Fitting a nanobody to the UPF0102 protein CAAU_1667

The surface that this nanobody covered on the bacterial UPF0102 protein CAAU_1667 ran from the end of a helix, through a short loop and along a strand. It also took in part of another strand and the end of a second helix, mixing hydrophobic side chains with arginines, lysines and exposed backbone.

The target sequence: MFNKKKLGYLGEEIASRYLINKGYLIIQKNFRTKFGEIDIIARDGRYLVFVEVKLRKSLNLGYPREAVDYYKQQRIRNLANLYLAKKRIKDAFIRFDVVEIMLDENENVKSIYLIQNAFE

The starting nanobody: EVQLVESGGGLVQPGRSLTLSCAASGFTSSINAMGWYRQAPGKQRELVAAIQDGVTYLADSVKGRFTISRDNAKNSIYLQMNSLRPEDTALYYCAARPKYSIEDYWGQGTQVTVSS

Predicted starting complex, target first:
């Protein structure tokens, strides 16, 4: 029943609450630039973490995990560098995580998977 | 001037309870997240509990024994520590993070000692 934009906000909200429950501290959601966006920026211990949220549907069967493709990875790295420059952060431990949210056909959350250090 | 003031620490016997409190003041923007860290002698500081957007985190070592709560109107958090064990002995620090900040602000700490 939600439009695509509202469904995206729901995915990021679900991921944010999940990450907080895992001990992350959310700094910012939806860091947007003209070159793209980062879904969630958070702190996990000493790491400054850039999180990609993937929202997928399932037909009650397992859905194969899909890696973030090379071009998307490169865009996220570039956006992370822009964030670091904007905040004038010189020395940080950086990590890129992925949160996969699987929905059933009724748009209820079926599962959430956190992939820490999904790429470099 | 930013201040985080912890209170409620002390010496208690194993199995007893303590409530730590932390009051935050002097922040120019809203406080996004608050939490409790602890540091035992010879150990690194570890996150014990945190609260953000009404969602709580508790370290595995304290789940079922500790709870965290926040009074947003007073910018205060509380750590209820039940069934205390000697290994909970540490200096407990309050931490707060303003919205959009990557910088944590820290209190001076309050000592909790659990001993027979």
């Amino acid at each position: 029943m939600f439009n695509k934009k509202k469904l995206g906000y729901l995915g990021e909200e679900i991921a944010s609450r999940y990450l907080i429950n895992k001990g992350y501290l959310i700094i910012q959601k939806n860091f947007r630039t003209k070159f793209g966006e980062i879904d969630i920026i958070a702190r996990d211990g000493r790491y400054l973490v850039f999180v990609e949220v993937k929202l997928r549907k399932s037909l009650n069967l397992g859905y194969p995990r899909e890696a973030v493709d090379y071009y998307k990875q490169q865009r996220i790295r570039n956006l992370a560098n822009l964030y670091l420059a904007k905040k004038r952060i010189k020395d940080a431990f950086i990590r890129f995580d992925v949160v996969e949210i699987m929905l059933d056909e009724n748009e209820n959350v079926k599962s959430i998977y956190l992939i820490q250090n999904a790429f470099e | 001037e930013v201040q985080l003031v912890e209170s409620g620490g002390g010496l208690v016997q194993p199995g007893r309870s303590l409530t730590l409190s932390c009051a935050a003041s002097g922040f120019t923007s809203s406080i996004n997240a608050m939490g409790w860290y602890r540091q035992a002698p010879g150990k690194q500081r570890e996150l014990v509990a945190a609260i953000q957007d009404g969602v709580t985190y508790l370290a595995d070592s304290v789940k079922g024994r500790f709870t965290i709560s926040r009074d947003n109107a007073k910018n205060s958090i509380y750590l209820q520590m039940n069934s205390l064990r000697p290994e909970d002995t540490a200096l407990y620090y309050c931490a707060a993070r303003p919205k959009y900040s990557i910088e944590d602000y820290w209190g001076q700490g309050t000592q909790v000692t659990v001993s027979s």

All structures and outcomes here were predicted by computer, and none was measured in an experiment. Residues are numbered sequentially along each chain, without an antibody numbering scheme.

In the starting model, the binder's CDR2 loop lay across the target's first helix and the loop and strand after it. CDR1 reached the backbone of target I26, while CDR3 covered target L25, I27, Q28, R43, K87 and I89. Each trial made three substitutions in the working design, meaning the best design found up to that point.

Trial 1 set Q52F/Y57H/I102V against the starting design, and the predicted advantage went to the starting design by a wide margin. Binder Q52 had rested on target I20 and I26 and hydrogen-bonded to the I26 backbone, which a phenylalanine side chain cannot do. Binder Y57 had covered target K22 and G23, and binder I102 had sat against target I27 and I89. The variant could not be placed reliably, so its new contacts were unknown.

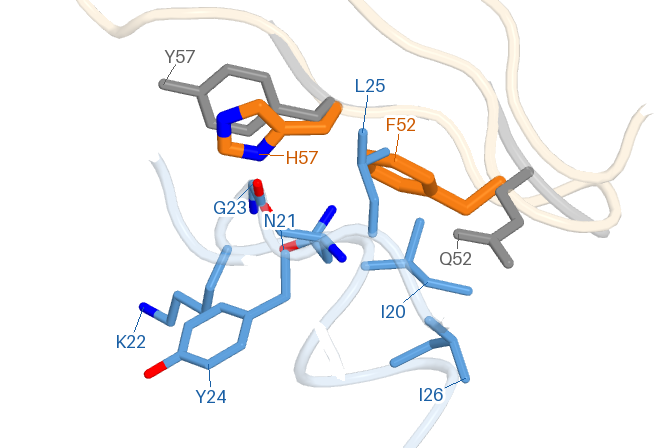
Q52F/Y57H overlaid on the earlier pose near target I20, K22, G23 and I26, with old side chains in gray, new ones in orange and target residues in blue. Only one of the repeated predictions is pictured each time, with dashes for its possible hydrogen bonds; the text follows the consensus of the predictions, so the two can differ.

In trial 2, the V55W/Y57T/I102R variant was predicted to engage the target far less strongly than the working design. Binder V55 had nestled against target R17, I20 and N21. No dependable pose emerged, but tryptophan may have been too bulky there, and an arginine at binder position 102 may have been repelled by target R43.

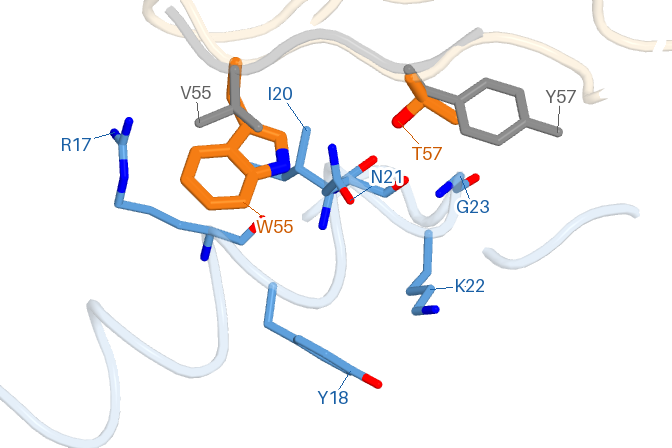
V55W/Y57T overlaid on the earlier pose, beside target R17, I20, N21, K22 and G23.

When trial 3 introduced N32D/D53N/Y57W, modelled binding was greatly weakened. Binder N32 had hydrogen-bonded to the backbone of target I26, while binder D53 had only grazed target R17. Aspartate lacks asparagine's hydrogen-bond donor, and tryptophan needs more room than tyrosine, but with the variant's placement uncertain, neither explanation could be checked.

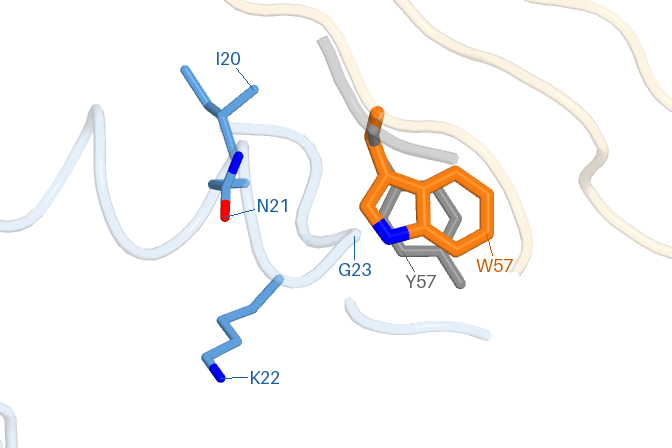
Y57W beside target I20, N21, K22 and G23.

Trial 4 assessed Q52I/S101V/I102D, and the binder fell far short of the working design in the prediction. Binder position 52 lost its hydrogen-bonding amide, and position 102 took on a charge where it had touched the hydrophobic target I27 and I89. Either seemed a likelier cause than replacing binder S101, which had only brushed target I27, though there was no trustworthy pose to consult.

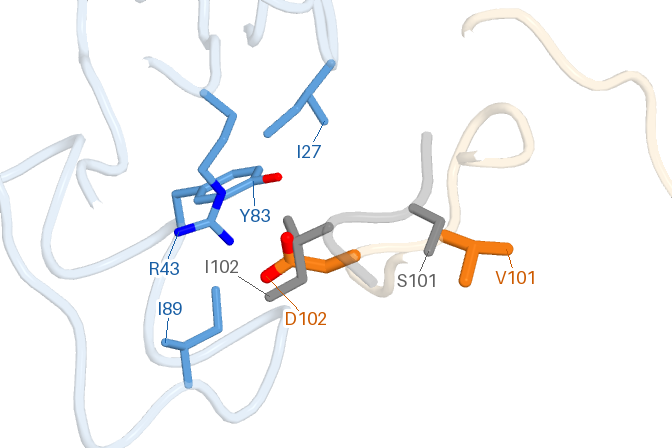
S101V/I102D overlaid on the earlier pose, with target I27, R43, Y83 and I89.

Trial 5 compared D53K/V55L/I102V with the working design, and the computed advantage lay heavily with the working design. The variant had no clear placement. A lysine at binder position 53 could have been repelled by target R17, and leucine could have fitted the target helix less neatly than the shorter V55 of the binder.

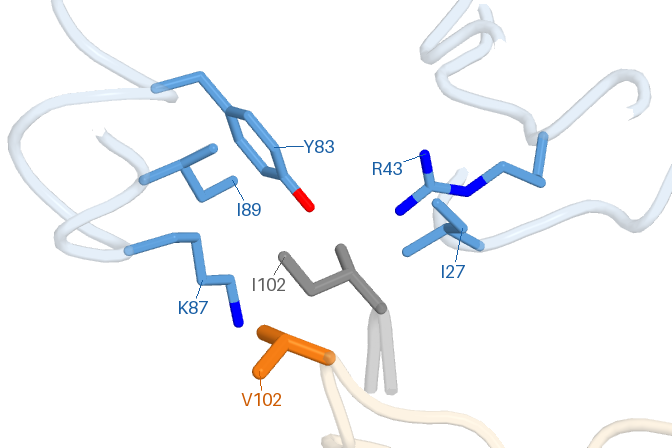
I102V overlaid on the earlier pose, among target I27, R43, Y83, K87 and I89.

The V55I/Y57L/Y100W variant of trial 6 was expected to bind much more weakly than the working design. Binder Y100 had leaned on target Q28, with a backbone hydrogen bond to target K87. These substitutions enlarged that ring and removed the flat ring lying over target K22 and G23. The pose was again too uncertain to show which change mattered.

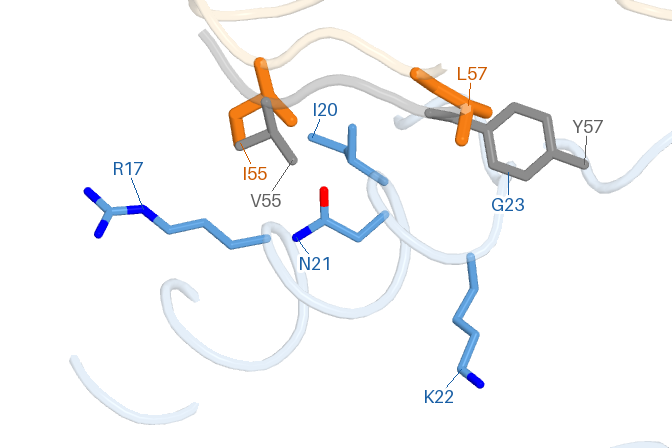
V55I/Y57L next to target R17, I20, N21, K22 and G23.

With D53S/Y57I/S101D in trial 7, predicted binding dropped sharply, and no reliable complex was obtained. Binder D53 and S101 had made only glancing contacts, so suspicion fell on the loss of binder Y57. A glycine such as target G23 leaves the backbone exposed, and an aromatic ring may cover that surface better than a branched side chain.

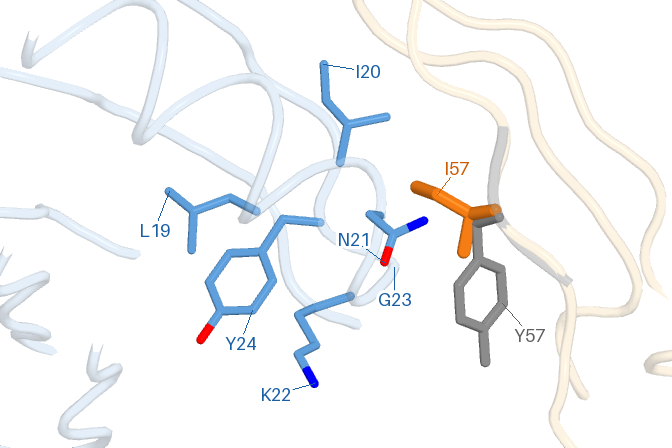
Y57I overlaid on the earlier pose, alongside target L19 through Y24.

Trial 8 tested R97M/Y100L/I102V, and the binder was predicted to outperform the working design by a large margin. Binder R97 had touched target L25 and R43, holding its positive charge close to that of R43. The neutral M97 lay against target L25 and I27, and binder D104 gained a salt bridge to target R43. Binder L100 kept the tyrosine's contacts. Binder V102 stayed on target I27 and I89 and added Y83, although its backbone hydrogen bond to target R43 was lost.

Relief of charge repulsion was a plausible reason for the gain, but no substitution was tested alone. I102V had already appeared in two poor variants, a reminder that a trial judges the whole combination. All three substitutions entered the working design.

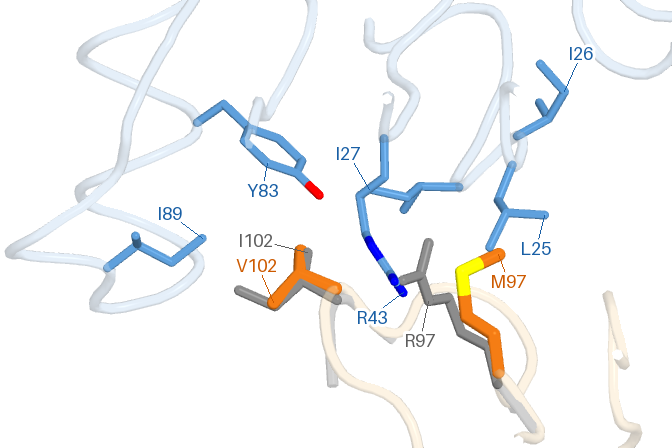
R97M/I102V with target L25, I27, R43, Y83 and I89.

In trial 9, T56L/M97A/L100D faced the new working design, which held a large predicted advantage. Binder A97 still touched target L25 but no longer reached I27, and binder D100 gave up the packing against target Q28. The backbone hydrogen bonds from binder positions 56 and 100 to target N21 and K87 survived, suggesting that the cost lay in the side chains.

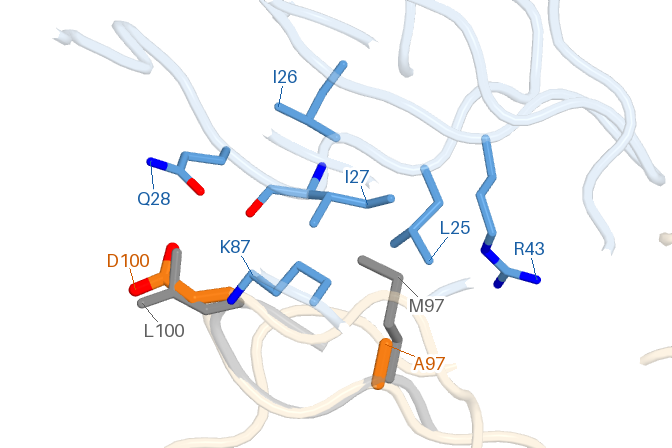
M97A/L100D near target L25, I27, Q28, R43 and K87.

The D53E/V55I/V102A variant in trial 10 engaged the target less strongly in the model. Binder A102 only skimmed the patch that valine had filled, probably because alanine was too short. Binder E53 lost a backbone hydrogen bond to target R17 and sat near the like-charged target E13. Target N21 also lost its packing with binder position 55 and its hydrogen bond with binder T56.

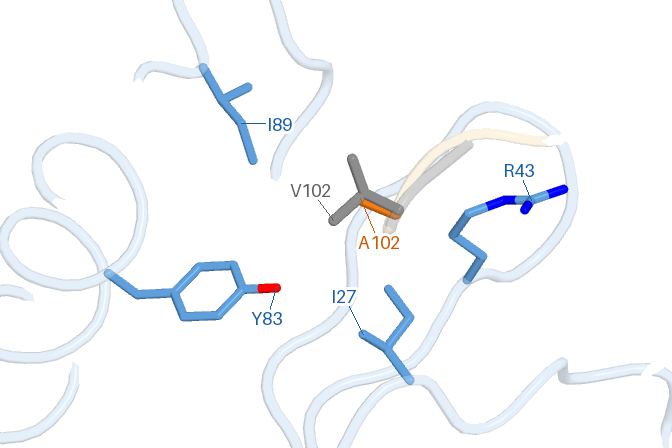
V102A among target I27, R43, Y83 and I89.

Introducing N32S/D53E/V55A in trial 11 left predicted binding essentially unchanged, and the working design was kept. Binder A55 touched only target I20. Binder E53 again approached target E13, but now also formed a salt bridge with target K29, which may have offset the lost packing. Binder position 32 made only faint contact before and after.

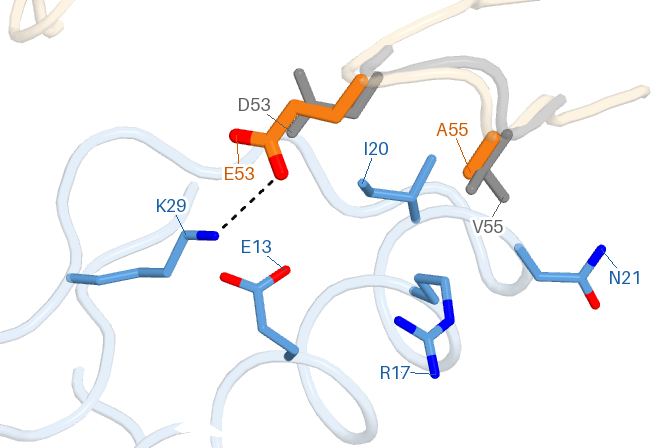
D53E/V55A with target E13, R17, I20, N21 and K29.

Trial 12 assessed T56Y/S101N/D104Y, and the binder was computed to perform far below the working design. Binder Y56 lost the backbone hydrogen bond to target N21, and binder Y104 exchanged the salt bridge with target R43 for contact with L25. Binder N101 stayed peripheral. A restored backbone hydrogen bond between binder V102 and target R43 was evidently not enough to compensate.

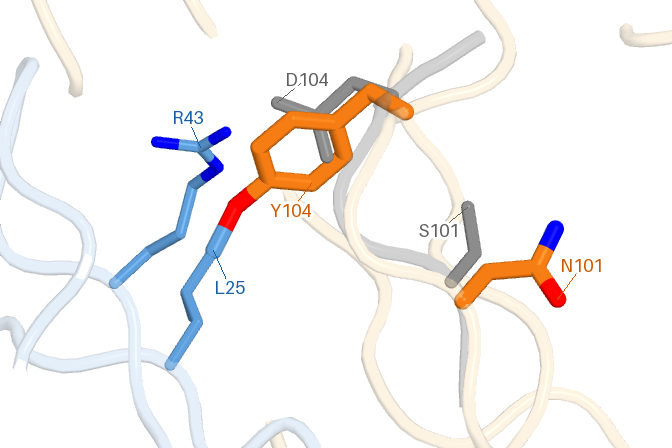
S101N/D104Y with target L25 and R43.

Trial 13 set N32S/S101E/D104L against the working design, and the predicted advantage went to the variant. Binder L104 gave up the salt bridge but packed against target R43, and binder V102 regained its backbone hydrogen bond to that arginine. Binder S32 and E101 hardly touched the target. Exposed salt bridges often contribute little because water competes for both charges, so packing against the arginine may have been worth more. The three substitutions were carried forward together, their separate effects unresolved.

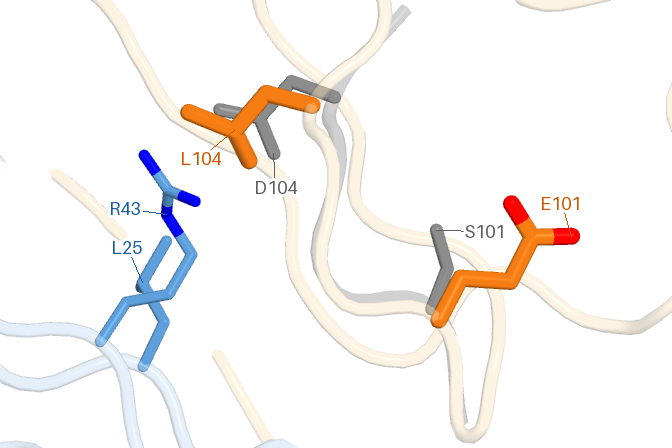
S101E/D104L with target L25 and R43.

In trial 14, the A50I/V55S/Y57L variant was predicted to bind far less strongly than the updated working design. Binder I50 gained contact with target G23 and L25, but binder S55 kept only target I20, and binder L57 only target G23. Binder L47 also came off target G23, and binder T56 lost its bond to target N21. CDR2 seemed to have loosened its hold on the helix.

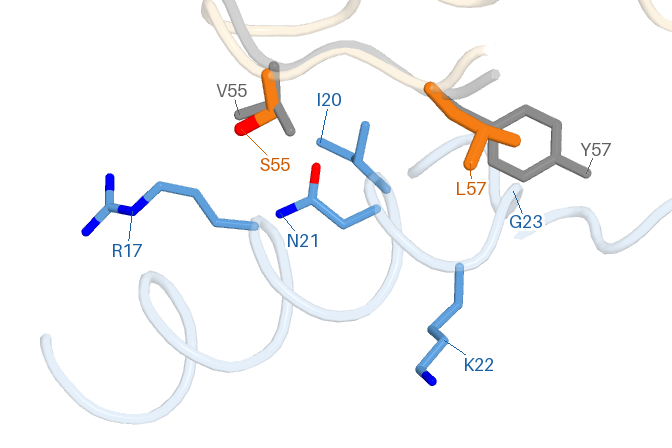
V55S/Y57L beside target R17, I20, N21, K22 and G23.

When T56Y/Y57T/V102D went into the working design in trial 15, modelled binding weakened severely. Binder Y56 again lacked the bond to target N21, and binder T57 traded the ring's broad contact for a hydrogen bond to the target I20 backbone. Binder D102 lost target Y83 and placed a carboxylate against target I27 and I89, where shedding its water was probably costly.

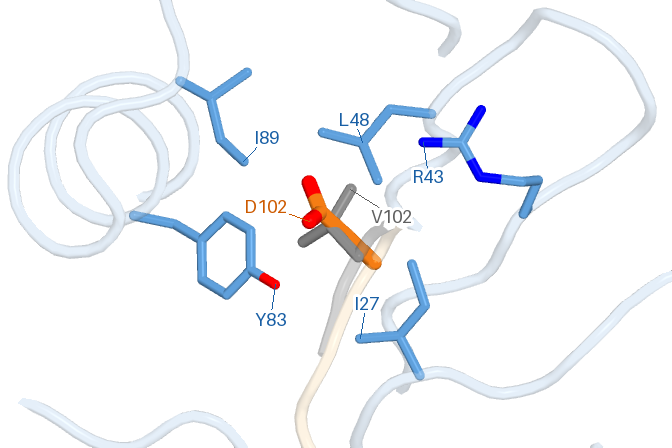
V102D among target I27, R43, L48, Y83 and I89.

Trial 16 tested S32L/D53Q/V55N, and the binder underperformed the working design in the prediction. Binder L32 remained marginal, and binder Q53 lost the backbone hydrogen bond to target R17. Binder N55 still touched target R17 and I20, but binder positions 55, 56 and 57 all let go of target N21, a likely source of the decline. Farther away, binder L100 slipped off target Q28.

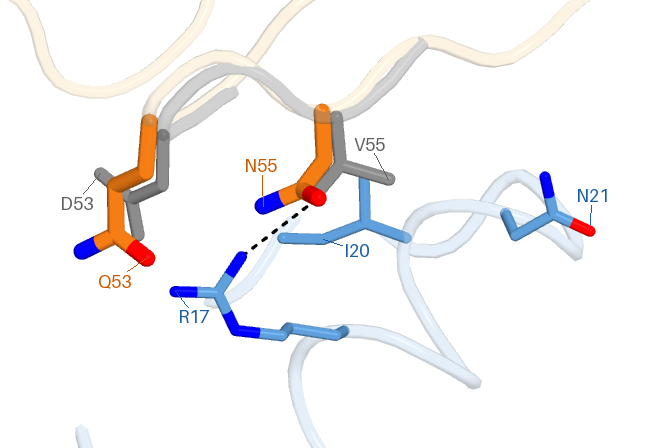
D53Q/V55N next to target R17, I20 and N21.

Trial 17 compared L100F/V102Y/L104Y with the working design, and the computed advantage stayed with the working design. Binder F100 preserved leucine's contacts, and binder Y104 added target L25. Binder Y102 kept target I89 but left I27 and Y83 for L48, suggesting that the ring was too large for valine's niche. Binder A33 and Q52 gained contact with target L25, while binder Y57 lost target N21.

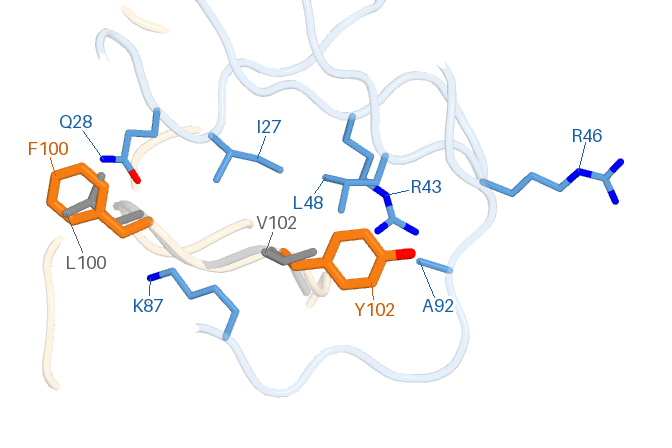
L100F/V102Y with target I27, Q28, R43, L48 and K87.

The S30R/K99E/E103D variant of trial 18 was expected to bind about as strongly as the working design and was not adopted. Binder positions 30 and 99 had no lasting contact before or after, and position 103 only grazed target R43. That probably explained why even a charge reversal was tolerated. Binder Y57 lost its contact with target N21 at no apparent cost.

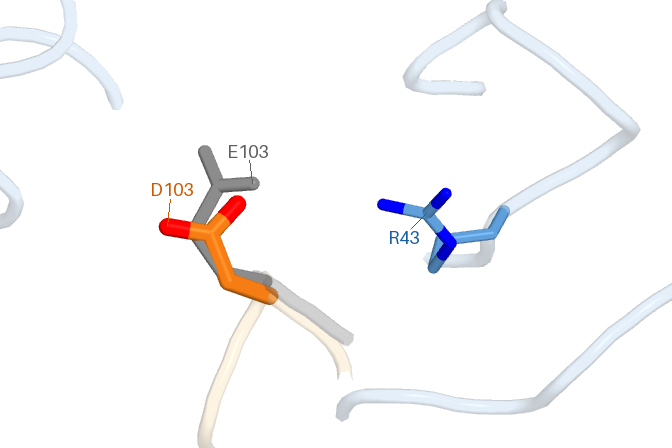
E103D beside target R43.

Introducing S32G/L100D/E101S in trial 19 left predicted binding about the same, so the working design stood. Binder G32 and S101 made little or no contact. Binder D100 lost the packing on target Q28, but kept its backbone bond to target K87 and gained a backbone-to-backbone hydrogen bond with target I27. Its tolerance here hinted that M97A or T56L had done the damage in trial 9, although the surrounding sequences differed.

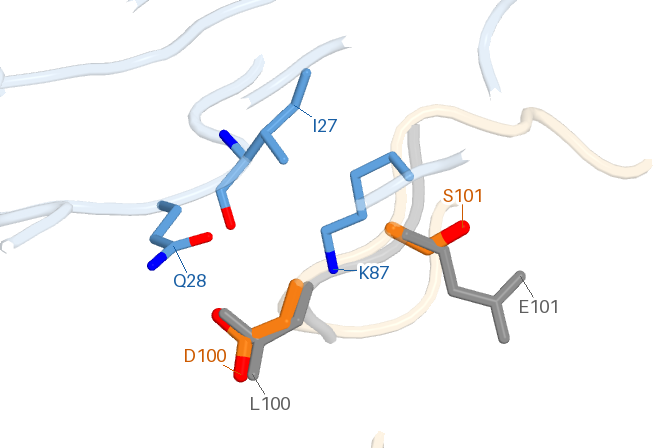
L100D/E101S near target I27, Q28 and K87.

The best design overall came from trial 13 and carried N32S/R97M/Y100L/S101E/I102V/D104L. It was predicted to bind far better than the starting nanobody, with a confidently modelled interface.

The final sequence: EVQLVESGGGLVQPGRSLTLSCAASGFTSSISAMGWYRQAPGKQRELVAAIQDGVTYLADSVKGRFTISRDNAKNSIYLQMNSLRPEDTALYYCAAMPKLEVELYWGQGTQVTVSS

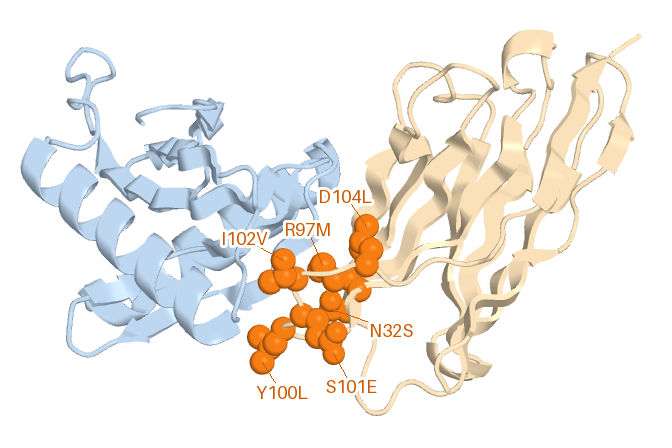
The final complex, with the target in pale blue, the binder in pale orange and side chains that differ from the start as orange spheres.

Against this target, the predictions favored a CDR3 with medium-sized, uncharged, hydrophobic side chains at its main contacts. Binder M97 spanned target L25, I27 and R43, and binder L104 lay against R43. Binder V102 fitted among target I27, Y83 and I89 while its backbone bonded to R43. Variants with alanine, tyrosine or a charge at binder position 102 all fared worse, as did those with tyrosine at 104, and a positive charge at 97 looked best avoided. Binder position 100 held target K87 through its backbone and seemed more flexible about its side chain, as did the peripheral positions 30, 32, 99, 101 and 103.

In CDR2, the predictions favored the binder's original residues: the Q52 amide at the target I26 backbone, a small hydrophobic side chain at position 55 on target I20, T56 with its backbone bonded to target N21, and the Y57 ring over target K22 and G23. Every variant that replaced binder Q52, T56 or Y57 was predicted to be far worse. Although those substitutions always came with others, the safest reading was to preserve that arrangement and pair it with close, nonpolar packing from CDR3.